Mutating a minibinder against a Paenibacillus phage portal protein

The target is a phage portal protein from Paenibacillus, possibly a single domain of it: MISEDIKSGMLARLEELEPGYGRYNEQMPGDAQKPAFLVSLVDSTQQKEINRRYRRSMTFAIQFFPDPGSLTQRADCLRMGERLYSQLECVVSDNILYRGSGMKYEVVDEELQFNISFSIRLIHEQETVPSLMETIEQEGHIR

The starting binder has 63 residues: DGSGMTYEELLEKALKYFYEDNKRAFEKLGLKPLTFDEYSKQNRELIYLDVIDNYDEMVELVQ

This is the structural model for those sequences.
Amino acid sequence: MISEDIKSGMLARLEELEPGYGRYNEQMPGDAQKPAFLVSLVDSTQQKEINRRYRRSMTFAIQFFPDPGSLTQRADCLRMGERLYSQLECVVSDNILYRGSGMKYEVVDEELQFNISFSIRLIHEQETVPSLMETIEQEGHIR
Amino acid sequence: DGSGMTYEELLEKALKYFYEDNKRAFEKLGLKPLTFDEYSKQNRELIYLDVIDNYDEMVELVQ
Repeated sequence: MISEDIKSGMLARLEELEPGYGRYNEQMPGDAQKPAFLVSLVDSTQQKEINRRYRRSMTFAIQFFPDPGSLTQRADCLRMGERLYSQLECVVSDNILYRGSGMKYEVVDEELQFNISFSIRLIHEQETVPSLMETIEQEGHIR
Repeated sequence: DGSGMTYEELLEKALKYFYEDNKRAFEKLGLKPLTFDEYSKQNRELIYLDVIDNYDEMVELVQ
């Protein structure tokens, strides 16, 4: 699944950014240690273009939960939001580059709510793919 | 203007242009970039469709 590949790339970038923070894919247990990130798919759309091409646009939410012992939790969230703007411009999964766009964030109740989108072009395969592989090839505008 | 570039000539220039940008992104992330041949195998069909559908824009991009 393309969305899982993109999340994997984002989680890898978040690990590099803060190796000691929790990182969660779609679900965060109620007793999870903080600080932590939660990454979830918010929206996925697909539109046909011309000549067997499709565009899939996916929006992800990254929630950041600061250290509950921090005296500066809102500031920690604001700083993290700015860091994510620069650090998630590109992610890689399985040697495929995904470029982030449409970034925005807000801080609500001492938690960061960060949104990022990825737009991928796909080609519907008709003539060259073996019967065991019915995969639409993944390709962004710039990878 | 009648640039004279064939679709194949433009495709090769476009592949090189996008490959260099992709390579820079990998390096910025501290990752080993693909070779040009690996990149081309992954991306040739989509970039060729851009060459066909957006010829003039692609010519301007690679110059």

At the site, hydrophobic side chains lie among charged ones. The binder's first helix rests Ala25, Phe26 and Leu29 on a patch around target Cys90, Val92 and Leu97. Its second helix lays Leu46 and Leu49 against target Ile123, while its Glu45, Asp50 and Asp53 form salt bridges with a cluster of target arginines, Arg52, Arg53 and Arg121.

All structures and binding outcomes here come from computation, not measurement. Each variant mutates the parent sequence, meaning the best binder so far.

The first variant combines Glu45Arg and Leu46Ile, and computed binding is about unchanged. In a shifted pose, the new arginine trades a salt bridge with target Arg52 for one with target Glu125, which may offset the loss. Isoleucine, like leucine, packs against target Arg121 and Ile123. The starting binder remains the parent sequence.

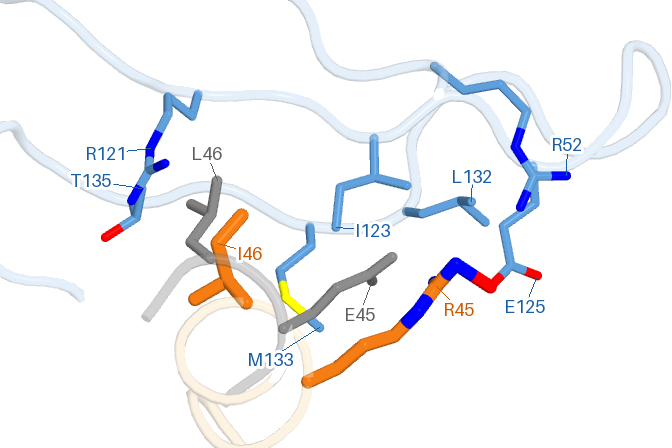
Glu45Arg and Leu46Ile near target Arg52, Arg121, Ile123 and Glu125, with old side chains gray, new ones orange and target residues blue. These views use one predicted model apiece and draw its polar contacts as dashes; a bond that most other predictions lack is treated as absent in the text.

With Leu31Lys and Phe36Leu, predicted binding is stronger. In the binder's loop, Leu31 touches target Val92; lysine keeps that contact and adds a salt bridge to target Glu16. A hydrocarbon stem with a charged tip suits a hydrophobic spot beside an acid. Binder position 36 has no steady target contact either way, so the bridge is the likelier cause, though it is not tested alone. Both mutations enter the parent sequence.

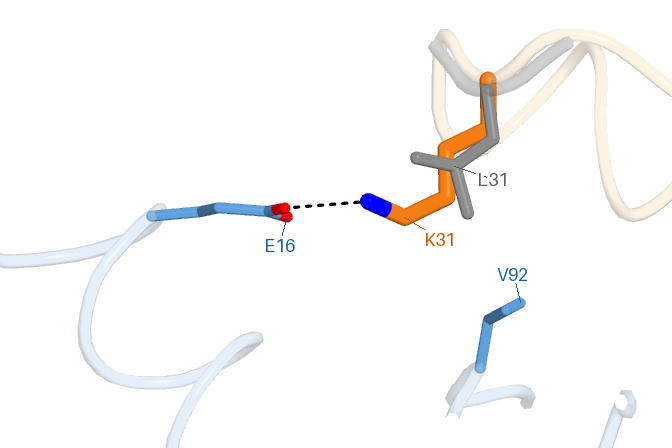
Leu31Lys beside target Glu16 and Val92.

Lys31Gln, Tyr39Phe, Leu49Phe and Asp53Asn together make a far poorer predicted binder. The neutral amides give up salt bridges to target Glu16 and Arg53, and the pose shifts. Binder Phe49 keeps target Ile123 but leaves Arg53 for Asn51, while binder position 39 loses only a glancing contact. The missing charge pairs plausibly contribute.

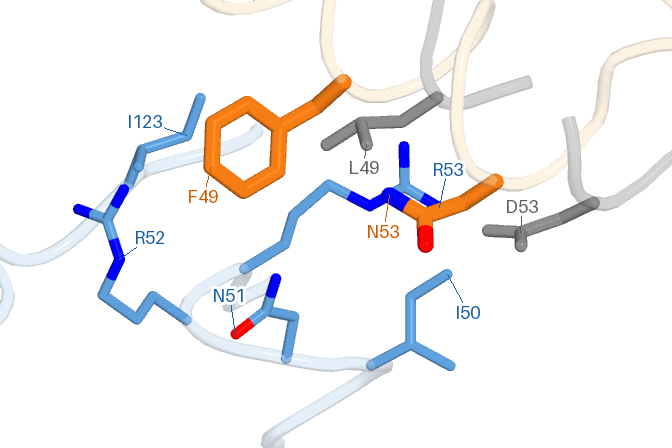
Leu49Phe and Asp53Asn with target Ile50, Asn51, Arg53 and Ile123.

Next come Ala25Leu, Leu29Asp, Glu45Asp and Asp53Ser, and computed binding goes down sharply. No reliable bound arrangement emerges, so any explanation rests on the parent's contacts. There, binder Leu29 lies against target Arg13 and Cys90, packing that a short, charged aspartate probably cannot supply. Serine also lacks the charge to pair with target Arg53.

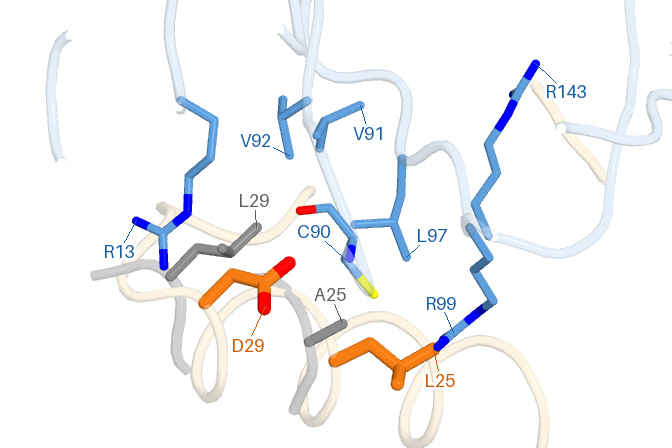
Ala25Leu and Leu29Asp, laid onto the parent's pose, near target Arg13, Cys90 and Leu97.

The set Leu29Asp, Lys31Ile, Glu45Asp and Leu49Ala is expected to hurt badly. The binder cannot be placed with confidence. Isoleucine has no charge to offer target Glu16, and alanine is probably too small to cover target Ile123 as leucine does, so both halves of the interface may suffer.

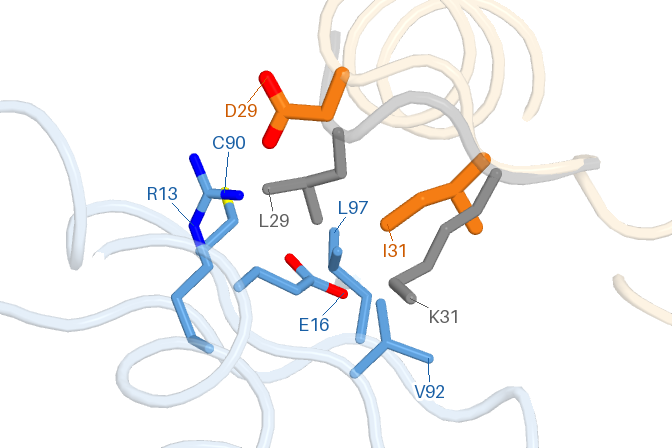
Leu29Asp and Lys31Ile, overlaid on the parent's pose, with target Arg13, Glu16, Cys90 and Val92.

For Phe18Arg, Phe26Gln, Asn43Arg and Leu46Gln, predicted binding is much weaker. The pose is uncertain. In the parent, binder Phe26 covers target Val92 and Leu97, and binder Leu46 meets target Ile123; polar glutamines are likely poor substitutes on such surfaces. The arginines replace residues that only graze the target's C-terminal end.

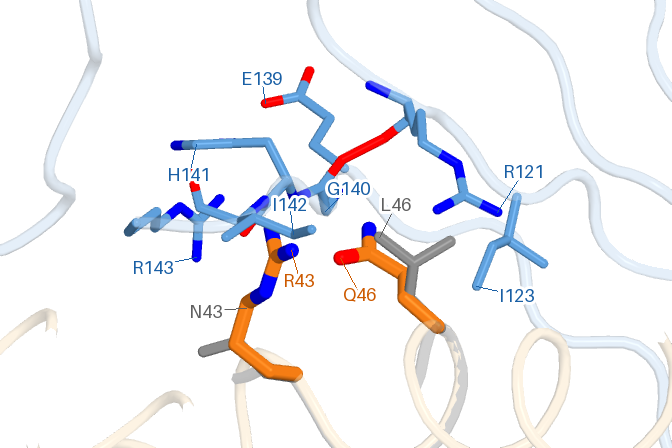
Leu46Gln and Asn43Arg, placed in the parent's pose, near target Arg121, Ile123 and His141.

A variant carrying Leu29Phe, Leu34Glu, Leu46Trp and Asp53Leu is expected to reduce affinity greatly. It yields no dependable complex. The aromatic rings may crowd places where leucines fit against target Cys90 and Ile123. Meanwhile, glutamate replaces a leucine resting on target Asn95, and binder Leu53 cannot form a salt bridge with target Arg53.

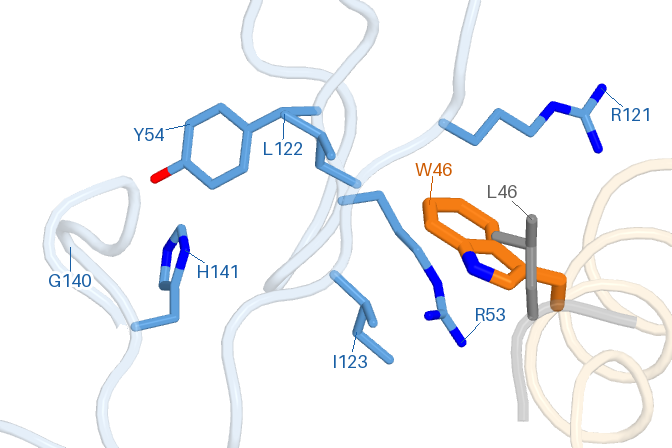
Leu46Trp among target Arg53, Arg121, Ile123 and His141.

Pairing Ala25Tyr with Leu46Pro sends computed binding far down. The binder's placement is unresolved. Proline lacks a backbone amide hydrogen and may distort the second helix where it meets target Arg121 and Ile123. Tyrosine, for its part, needs far more room than alanine beside target Leu97.

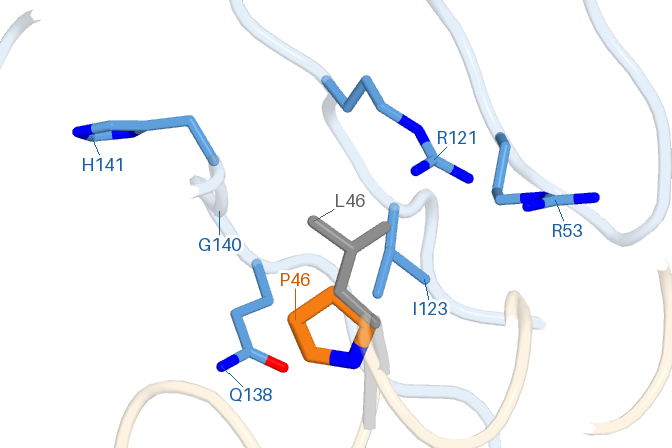
Leu46Pro, laid onto the parent's pose, near target Arg53, Arg121 and Ile123.

Asn22Arg, Ala25Glu, Lys31Leu and Leu49Glu give a much poorer predicted binder. No convincing pose is found. Restoring binder Leu31 removes the partner of target Glu16, and the glutamates put charge where nonpolar side chains meet target Leu97 and Ile123. Binder Arg22 might also repel target Arg99, which the parent's asparagine brushes.

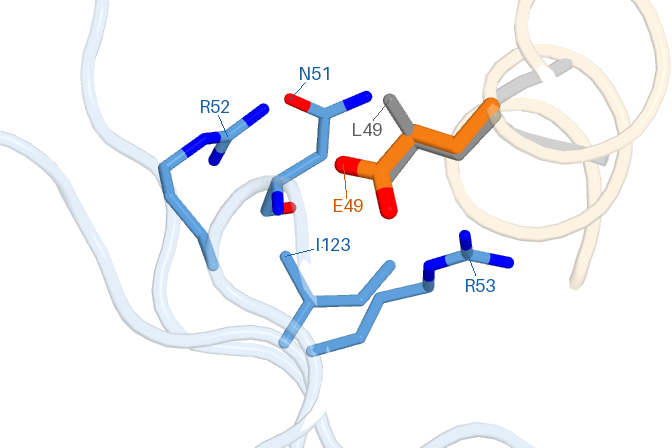
Leu49Glu, overlaid on the parent's pose, with target Asn51, Arg52, Arg53 and Ile123.

When Lys31Arg, Leu34Phe, Gln42Thr and Glu45Asp are combined, predicted binding is far weaker. The two loop mutations preserve their contacts with target Glu16, Val92 and Asn95, and the visible losses lie along the second helix. Binder Asp45, one carbon shorter than glutamate, no longer engages target Arg52 or Ile123, suggesting that charge is of little use without reach. Hydrogen bonds from binder position 42 to target Gln138 and from binder Asp53 to target Asn51 also disappear.

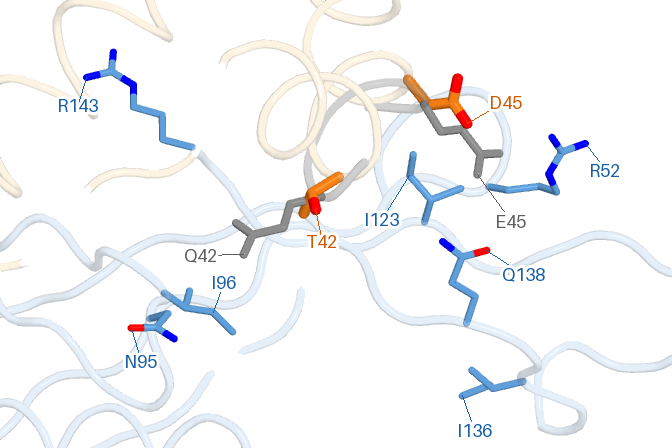
Glu45Asp and Gln42Thr with target Arg52, Asn95, Ile123 and Gln138.

Another variant brings Phe18Leu, Leu29Trp, Asn43Leu and Asp53Leu, which are expected to hurt severely. The modelled complex is unreliable. Tryptophan may be too bulky for the leucine's place against target Arg13 and Cys90, and removing binder Asp53 forfeits polar bonds to target Asn51 and Arg53. The other two positions make only marginal contact in the parent.

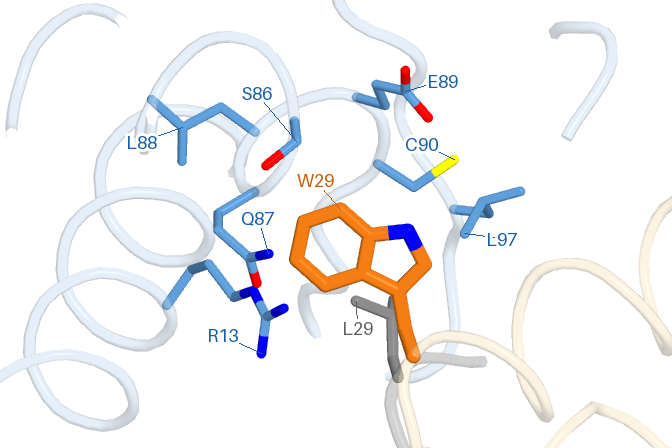
Leu29Trp, placed in the parent's pose, near target Arg13, Glu89, Cys90 and Leu97.

With Leu34Phe, Asn43Ser, Glu45Val and Leu49His, computed binding drops steeply. The binder finds no well-defined position. Valine cannot replace the glutamate's salt bridge to target Arg52, and histidine offers target Ile123 a more polar surface than leucine does. Either could loosen the second helix's hold.

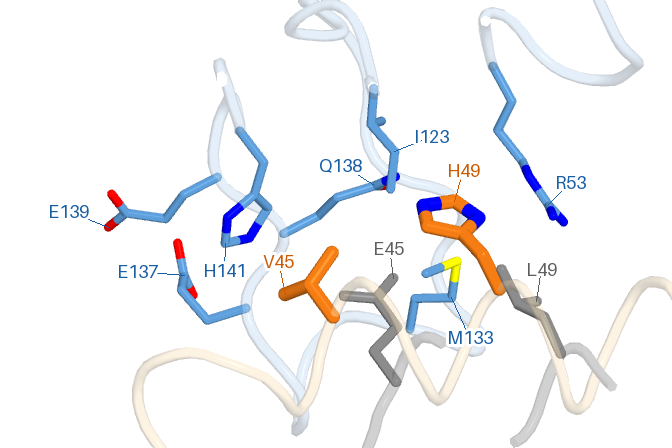
Glu45Val and Leu49His near target Arg53, Ile123 and Met133.

Ala25Gly, Ile52Lys, Asn54Arg and Leu61Ile are together expected to enhance affinity. Where alanine presses on target Leu97, glycine only skims the surface. Nearby, binder Asp21 gains a backbone hydrogen bond with target Arg99, and binder Leu29 reaches target Val91, so losing a methyl group may let the helix settle closer. That is an inference, since no mutation is isolated. Binder positions 52 and 61 make no lasting target contact, and two potentially repulsive pairs appear: binder Arg54 near target Arg121, and binder Glu45 near target Glu125. All four mutations join the parent sequence.

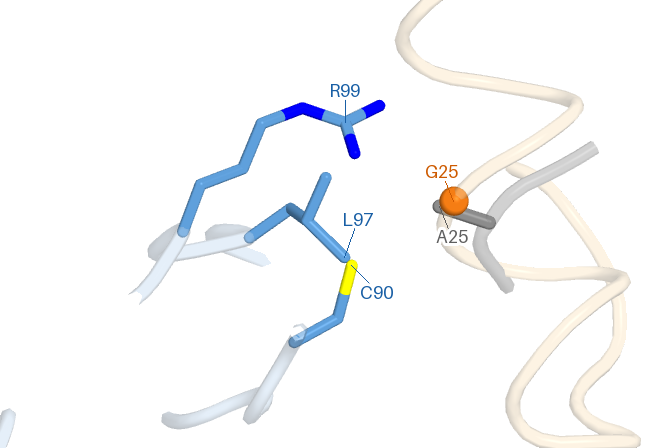
Ala25Gly beside target Cys90, Leu97 and Arg99.

The combination of Leu29Tyr, Glu45Gln, Leu46Ile and Leu49Phe is a far poorer predicted binder. Its pose is in doubt. The parent's Leu29 now nestles among target Arg13, Cys90, Val91 and Val92, where tyrosine may not fit. Glutamine removes the charge facing target Arg52, while the other two mutations reshape the surface offered to target Ile123.

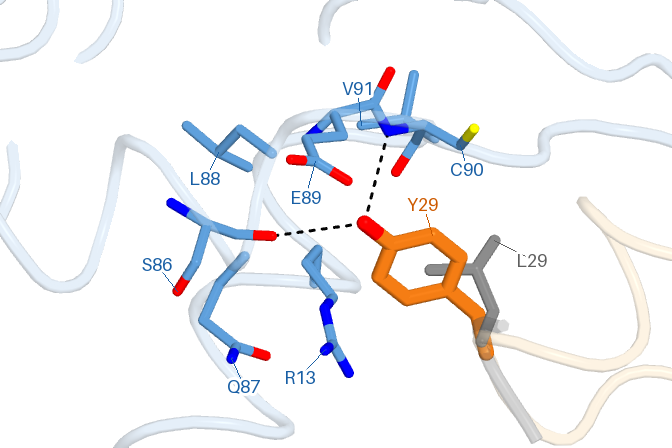
Leu29Tyr with target Arg13, Glu89, Cys90 and Val91.

After Phe26Leu and Glu45Met, predicted binding is much weaker. No trustworthy arrangement is obtained. Leucine is hydrophobic but lacks the broad ring that spans target Val92, Asn95 and Leu97. Methionine has length but no charge for target Arg52. The two effects cannot be separated.

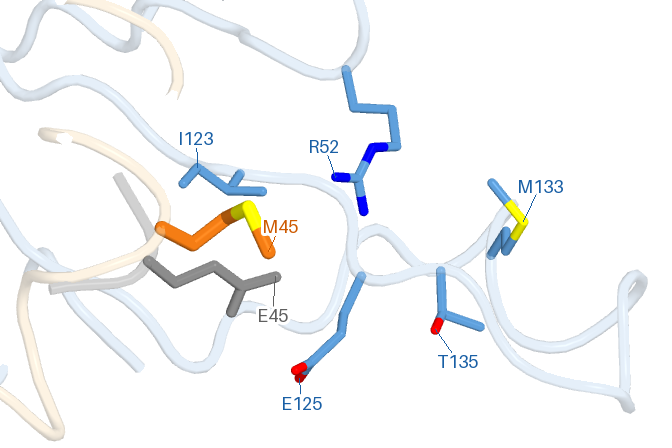
Glu45Met near target Arg52, Ile123 and Glu125.

With Asp1Asn, Phe18His, Tyr19His and Ile47Phe, computed binding goes up. These positions lie at the binder's N-terminus and in its first two helices, and none touches the target steadily in either parent or variant. The contacts therefore do not explain the gain. All four mutations are carried forward.

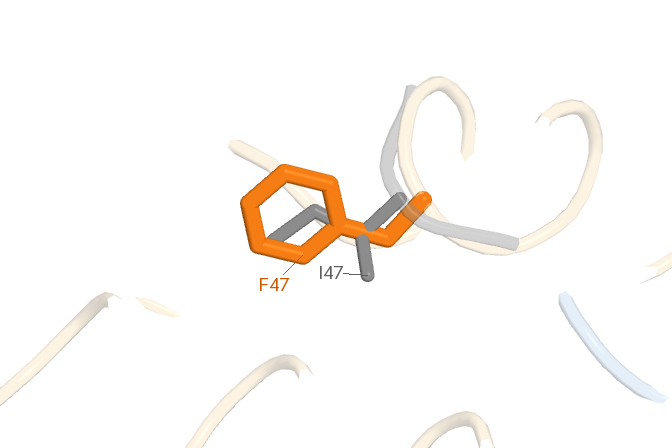
Ile47Phe, with no target residue close enough to be drawn.

Leu11Glu, Asn22Gln, Gly25Lys and Leu46His are expected to reduce affinity sharply. The binder has no clear bound position. Lysine may crowd the space beside target Cys90 and Leu97, and histidine may fit poorly where leucine meets target Arg53, Arg121 and Ile123. Binder Leu11 has no steady target contact, so any effect there is probably indirect.

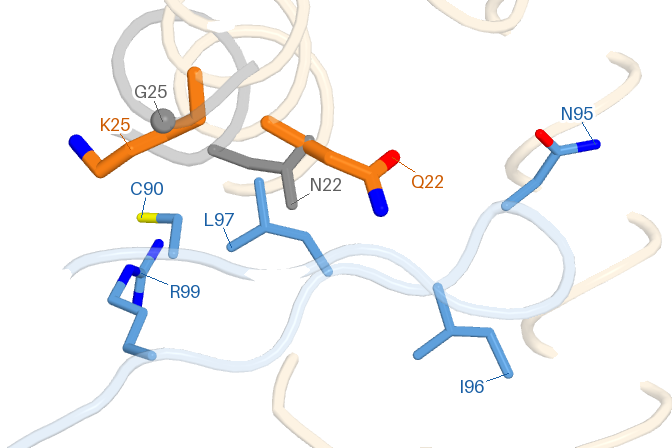
Gly25Lys and Asn22Gln near target Cys90, Asn95, Leu97 and Arg99.

The best design overall is a far better predicted binder than the start, with a confidently modelled interface. It carries Asp1Asn, Phe18His, Tyr19His, Ala25Gly, Leu31Lys, Phe36Leu, Ile47Phe, Ile52Lys, Asn54Arg and Leu61Ile.

Its sequence is: NGSGMTYEELLEKALKYHHEDNKRGFEKLGKKPLTLDEYSKQNRELFYLDVKDRYDEMVEIVQ

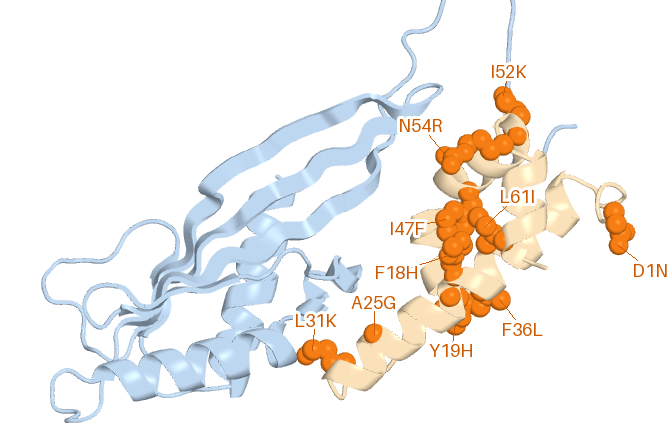
The whole final complex, with the target pale blue, the binder pale orange and side chains that differ from the start as orange spheres.

Against this target, the predictions favor hydrophobic packing bordered by complementary charges. Around target Cys90, Val92 and Leu97, they favor a binder with phenylalanine at 26, leucine at 29 and a very small residue at 25. At the edges, binder Asp21, Lys28 and Lys31 pair with target Arg99, Glu89 and Glu16, respectively, while binder Leu34 and Gln42 meet target Asn95. On the binder's second helix, they favor leucines at 46 and 49 over target Ile123, with acids at 45, 50 and 53 facing the target's arginines. Some latitude exists, since Glu45Arg with Leu46Ile leaves computed binding about level.

The predictions disfavor variants that put polar or bulky residues in place of binder Leu29, Leu46 or Leu49, replace its Phe26, enlarge position 25, shorten its Glu45, neutralize its Asp53 or bring proline into the second helix. Because every variant changes several residues, these warnings apply more firmly to the combinations than to any single mutation.